# Interface changes in a nanobody designed against a Nocardia RelE/ParE toxin

The target was a type II toxin-antitoxin system RelE/ParE family toxin from Nocardia.

Target sequence: MRLEFAKAELRSLWESEAFRINGLAPETVTAFRRKVQLLEAASSEMELRNFRSLNLEKLKGDRQGQYSIRLTRKWRLILQFETDDIGRTVLILELCDYH

Starting nanobody, numbered sequentially: EVQLVESGGGVVQPGGSLRLSCAASGSIGHVDFLAWYRQAPGKQRELVALIPDDGDGLSADSVKGRFTISRVNAKDTVYLQMNSLRPEDTALYYCYMSARKKTKYKRYWGQGTLVTVSS

The two are predicted to dock like this:
Amino acid sequence: MRLEFAKAELRSLWESEAFRINGLAPETVTAFRRKVQLLEAASSEMELRNFRSLNLEKLKGDRQGQYSIRLTRKWRLILQFETDDIGRTVLILELCDYH
Amino acid sequence: EVQLVESGGGVVQPGGSLRLSCAASGSIGHVDFLAWYRQAPGKQRELVALIPDDGDGLSADSVKGRFTISRVNAKDTVYLQMNSLRPEDTALYYCYMSARKKTKYKRYWGQGTLVTVSS
């Protein structure tokens, strides 16, 4: 899918190997990169369900219409899926602490 | 321009094995990840397996335990080992490489290699 980022720091984390976010362990940065690579490689959210290690989850309540994937025990990535003239896009909304 | 070249496709009986390989015709720069896709007749192309430059491969659940993606760092070559082949694995298999430099992506597709599983 085409990648879009709601926040400049998430885009920078994806685009620059040297970019750092305070409080984010290297293992979480590695997990972020691995999962975003898979988001790019897949054609839709339906295809992502073929990769159960993502823990793709449809969210409810205030986040209705959004999804999450697990990065580590502490961190998840919040997603939204859109279709446009070019095809399916995943919007990467935020990096969220489970706590 | 760099091209990906697949090989190792062919006709095999159910339960058989094949090993697909894919190599770039030239330098592709810093590889972000490599992948194998397949497209069966009348179906959409699907991701089969993906391997990052510096980590373990991941296979789709539909082929997990039967298909293994791997690479040889020294050659920029990616492999797909296919075991316990089934008729539903019949497809055109494509190699894919994503190279990333700064903010620009270069994406490379192979021409495809045909795998036919029939008795």

All structures and outcomes described here were predicted computationally, and none was measured.

## Contacts across the three CDRs

The first mutant was D32S+L58W. In the nanobody's CDR1, Asp32 had hydrogen-bonded to target Gln37, while Leu58 in CDR2 had rested against target Phe51. The mutant greatly underperformed the starting design in silico, so the latter remained the parent. No reliable binding mode emerged, and the effects of shortening one side chain and enlarging the other could not be separated.

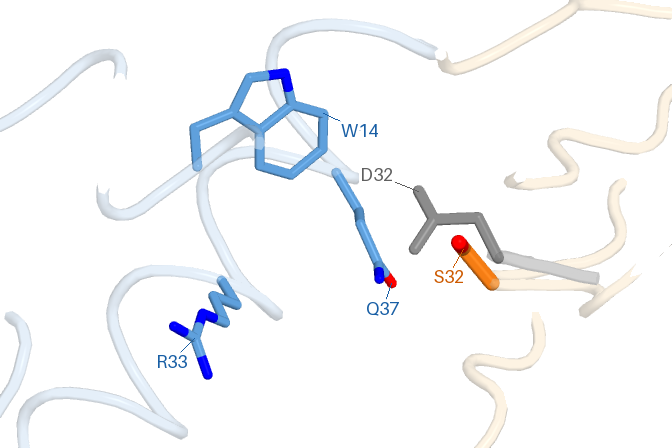
D32S, with the old side chain in gray, the new one in orange and target Trp14, Arg33 and Gln37 in blue. These views use one predicted model apiece and draw its polar contacts as dashes; the text follows the consensus of the predictions, so the two can differ.

H30R+R100Y altered CDR1 His30, which had grazed target Glu17, and CDR3 Arg100, which had lain against target Trp14 and Glu15 and hydrogen-bonded to the Trp14 backbone. The pair was predicted to impair binding severely. The nanobody could not be placed with confidence, perhaps because tyrosine could not reproduce the flexible, charged contact of Arg100.

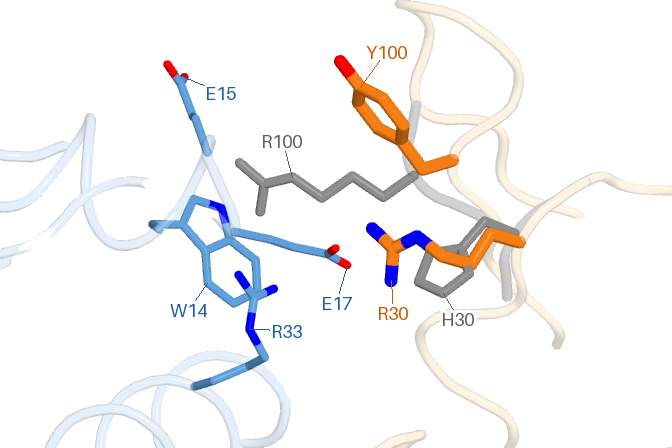
H30R+R100Y superimposed on the parent's pose, with target Trp14, Glu15, Glu17 and Arg33.

In L50E+S98I+R107L, CDR2 gave up a leucine that had contacted target Gln37 and Leu38. In CDR3, Ser98 had brushed target Glu40 and Arg107 had formed a salt bridge with it. Expected affinity fell sharply, and the complex was poorly defined. Placing a charge beside a target leucine and removing an ion pair were both plausible costs.

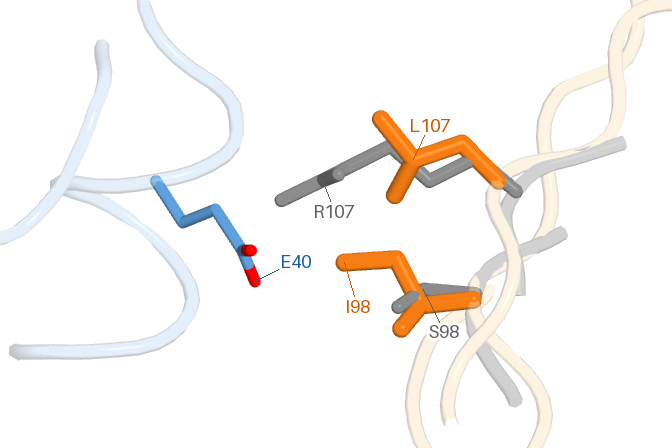
S98I+R107L overlaid on the parent's pose beside target Glu40.

F33I+P52L+R100K replaced Arg100 together with CDR1 Phe33, which had leaned on target Gln37 and Ala41, and CDR2 Pro52, which had met target Arg34. This mutant underperformed by a wide margin in silico and had no dependable orientation. Keeping the hydrophobicity or charge of each position was apparently not enough.

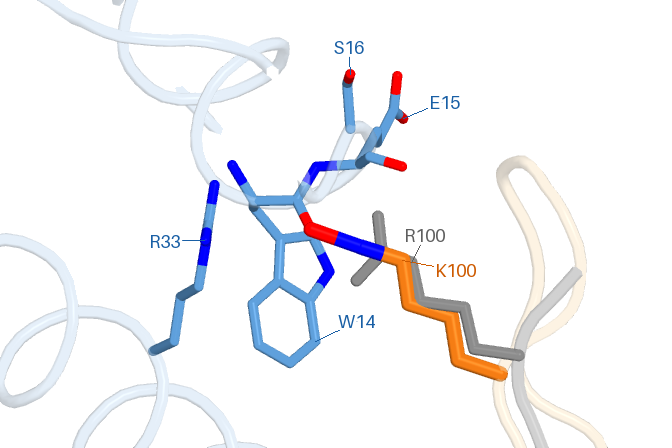
R100K with target Trp14, Glu15, Ser16 and Arg33.

L58R+S59D introduced charges where CDR2 Leu58 had touched target Phe51 firmly and Ser59 only lightly. A large reduction in affinity was predicted. The model left the new contacts uncertain, although the cost of stripping water from adjacent charges near an aromatic ring may have contributed.

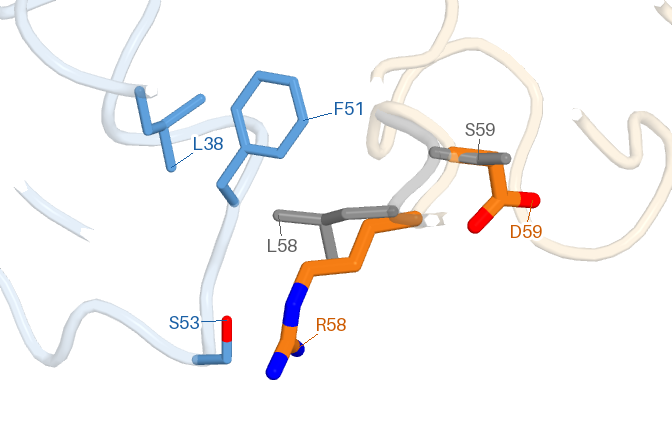
L58R+S59D superimposed on the parent's pose, with target Leu38, Phe51 and Ser53.

S98N lengthened the CDR3 serine at the fringe of target Glu40. Predicted binding was essentially unchanged, and the change was not kept. Asn98 remained just as peripheral, which probably explained the tolerance. Elsewhere, nanobody Asp32 lost its backbone hydrogen bond to target Gln37 and Tyr105 disengaged from target Trp14, at no evident net cost.

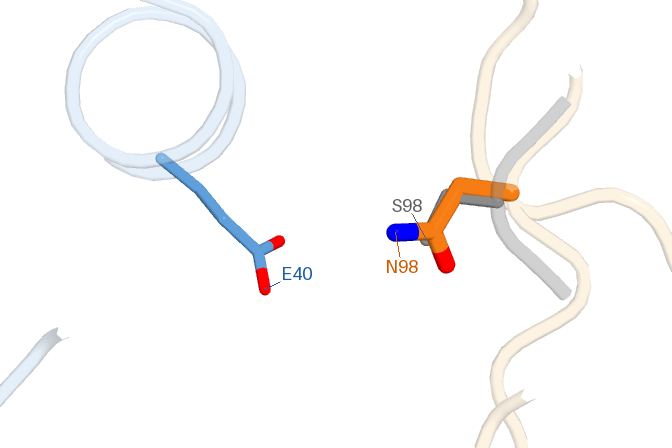
S98N beside target Glu40.

D53K+R100I+K104R removed the arginine that had contacted target Trp14 and Glu15, along with CDR2 Asp53 and CDR3 Lys104, neither of which had a persistent partner. The combination was predicted to impair binding. It gave no trustworthy pose, possibly because an isoleucine side chain cannot donate a hydrogen bond, though the charge reversal at position 53 could also have mattered.

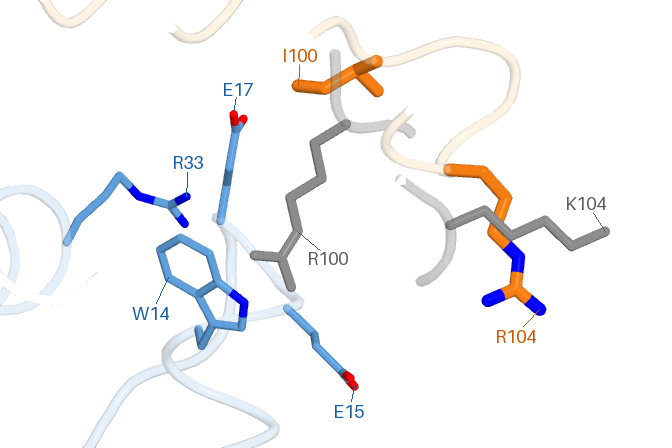
R100I+K104R overlaid on the parent's pose, with target Trp14, Glu15, Glu17 and Arg33.

R100Y alone replaced the same arginine beside target Trp14 and Glu15. In silico, it underperformed heavily, again without a well-defined complex. This single change was therefore enough to disrupt the starting interface, which may have relied on arginine's reach and hydrogen bonding.

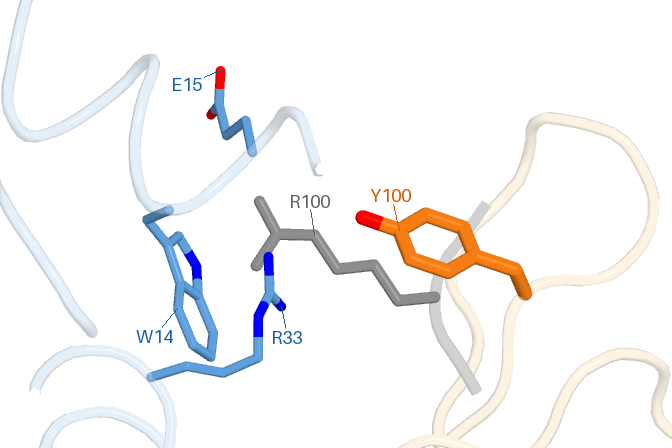
R100Y superimposed on the parent's pose, with target Trp14, Glu15 and Arg33.

L58I+S59T+S98A made conservative changes to the CDR2 pair facing target Phe51 and the CDR3 serine near target Glu40. It was expected to reduce affinity greatly, leaving the starting design as the parent. No reliable contacts were available to explain this, but neighboring β-branched residues might have strained the CDR2 backbone.

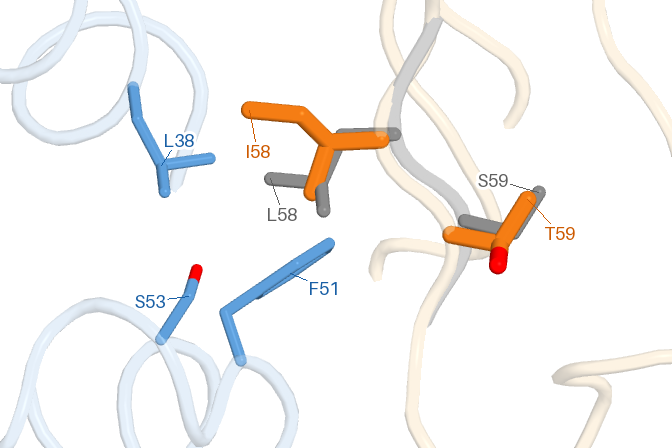
L58I+S59T with target Leu38, Phe51 and Ser53.

## Along the target's Arg34–Ala41 helix

F33Y+P52N added polar groups where Phe33 had met target Gln37 and Ala41 and Pro52 had met target Arg34. The mutant outperformed the starting design in silico and became the parent. Tyr33 preserved the ring's contacts and hydrogen-bonded to target Glu40, while Asn52 hydrogen-bonded to target Gln37. Nanobody Asp54 lost its backbone hydrogen bond to Arg34, and Leu58 left target Phe51. The new bonds to the polar helix face probably outweighed these losses, although neither change was tested alone.

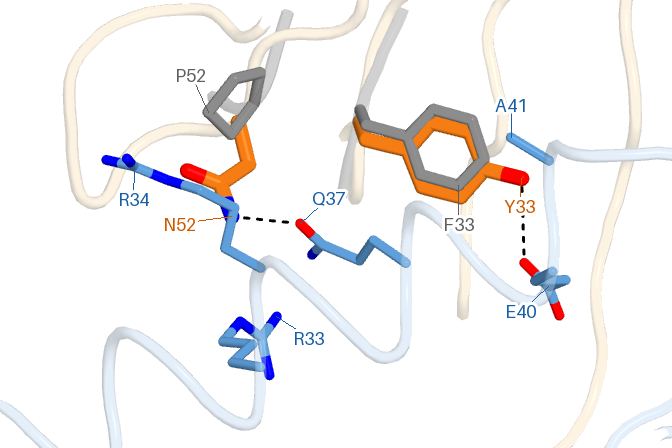
F33Y+P52N with target Arg33, Arg34, Gln37, Glu40 and Ala41.

G57A added a methyl group to a CDR2 glycine that had no lasting contact with the target. It was predicted to impair binding and was dropped. Ala57 found no partner either, so the contacts did not explain the result.

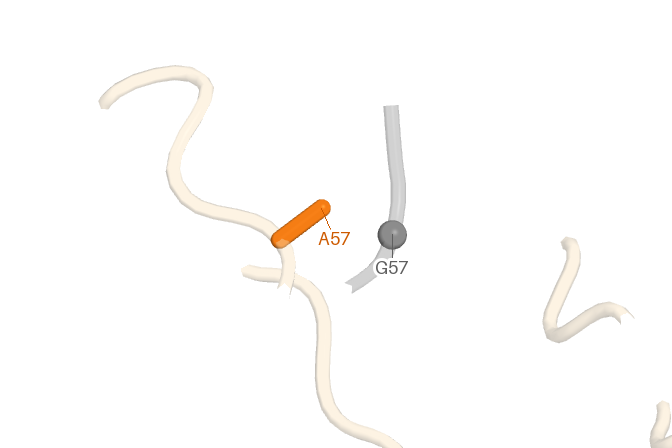
G57A, with the parent superimposed on the mutant's pose.

D32H+Y33H+D54Q also lay along this helix. In the parent, Asp32 had formed a salt bridge with target Arg33 and hydrogen bonds with Gln37, Tyr33 had engaged target Gln37, Glu40 and Ala41, and Asp54 had skimmed target Thr30. Expected affinity dropped steeply. The binding mode became uncertain, and one possible cause was that histidine was too short to replace the tyrosine's bond to Glu40.

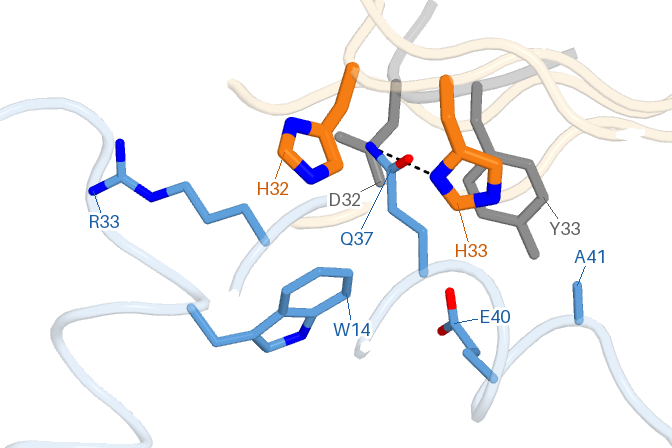
D32H+Y33H with target Trp14, Arg33, Gln37, Glu40 and Ala41.

D32K+L58D+Y105T reversed the charge facing target Arg33 and Gln37. It also replaced Leu58, by then resting on target Arg34, and CDR3 Tyr105, which had hydrogen-bonded to target Trp14 and Glu40. The changes were predicted to improve binding, and all three were carried forward.

Lys32 lay against target Trp14 and kept the backbone bond to Gln37, Asp58 hydrogen-bonded to target Ser53, and Thr105 made no stable contact. Nanobody His30, Tyr37 and Leu50 gained packing against target Glu17, Ala41 and Leu38, respectively, whereas Asn52 and Arg100 lost their hydrogen bonds. Relief of the repulsion between Asp32 and target Glu40 may have helped, but no single change could be credited.

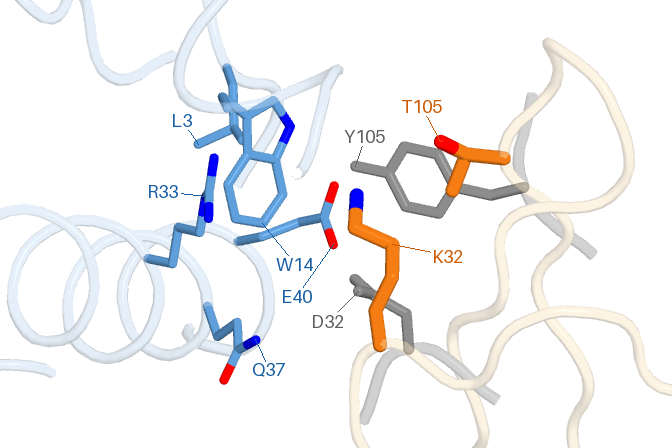
D32K+Y105T with target Leu3, Trp14, Arg33, Gln37 and Glu40.

## Nanobody Tyr33 and CDR2 positions 57–59

Y33N+S59D removed the tyrosine spanning target Gln37, Glu40 and Ala41, and replaced a serine that had lightly touched target Asn50 and Phe51. The mutant fell far short of the parent in silico. No convincing complex formed in the model, plausibly because asparagine offered neither the ring's surface nor its reach. S59D, present in an earlier unfavorable pair, may have shared the responsibility.

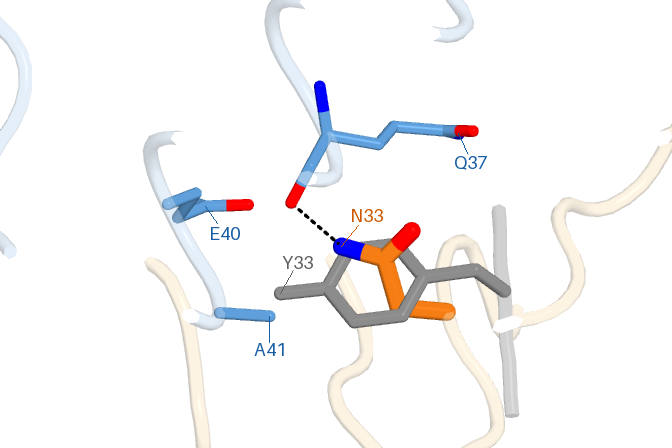
Y33N with target Gln37, Glu40 and Ala41.

G57A was then made in the current parent, where Gly57 still lacked a steady partner. This time it was expected to enhance affinity, and it was retained. Ala57 made a backbone hydrogen bond to target Arg34, and the adjacent Asp58 gained a salt bridge to Arg34 and contact with target Leu38. Asn52 recovered its bond to target Gln37, although Lys32 lost its own and His30 released target Glu17. Alanine may have favored a backbone conformation that paid off only once position 58 carried a carboxylate, which would reconcile the opposite results for G57A.

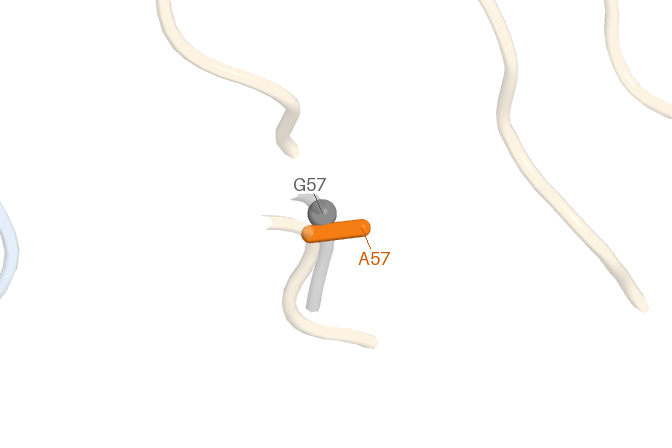
G57A, with no target residue near enough to be drawn.

Y33H+S59Y exchanged the tyrosine that had rested on target Gln37 and bonded to Glu40, and enlarged the serine near target Asn50 and Phe51. It was predicted to impair binding severely and was discarded. His33 touched and hydrogen-bonded to Gln37 but made no bond to Glu40, and Tyr59 remained marginal. Nanobody Asp58 gained a salt bridge to target Lys35, while Asn52 lost its bond to Gln37. The missing links from positions 33 and 52 were a likely cause.

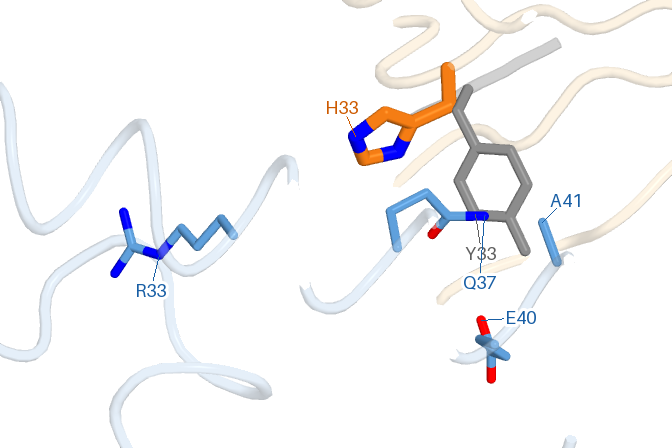
Y33H with target Arg33, Gln37, Glu40 and Ala41.

## The interface as a whole

The best design carried D32K+F33Y+P52N+G57A+L58D+Y105T and greatly outperformed the starting nanobody in silico.

Final sequence: EVQLVESGGGVVQPGGSLRLSCAASGSIGHVKYLAWYRQAPGKQRELVALINDDGDADSADSVKGRFTISRVNAKDTVYLQMNSLRPEDTALYYCYMSARKKTKTKRYWGQGTLVTVSS

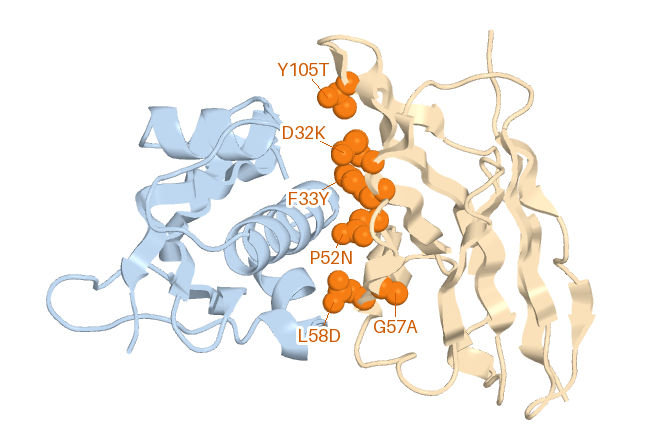
The final complex, with the target in pale blue, the nanobody in pale orange and the changed side chains as orange spheres.

The predictions favored polar partners along the target helix: a tyrosine at nanobody position 33 spanning target Gln37 and Glu40, an asparagine at 52 bonded to Gln37, and an arginine at 107 paired with Glu40. Target Arg34 was best served by Ala57 together with Asp58, and target Glu17 paired with Lys32. The nonpolar patch of target Leu38, Ala41 and Phe51 was covered by nanobody Leu47, Leu50 and Ala60, while framework Tyr37 and Asp61 hydrogen-bonded to the target backbone. The framework positions were never varied.

The predictions disfavored mutants with smaller side chains at position 33, glutamate at 50 combined with loss of Arg107, or tryptophan, arginine or isoleucine at 58, although each came with other changes. They also favored keeping Arg100 in the starting design, even though it was not among the main contacts of the final one.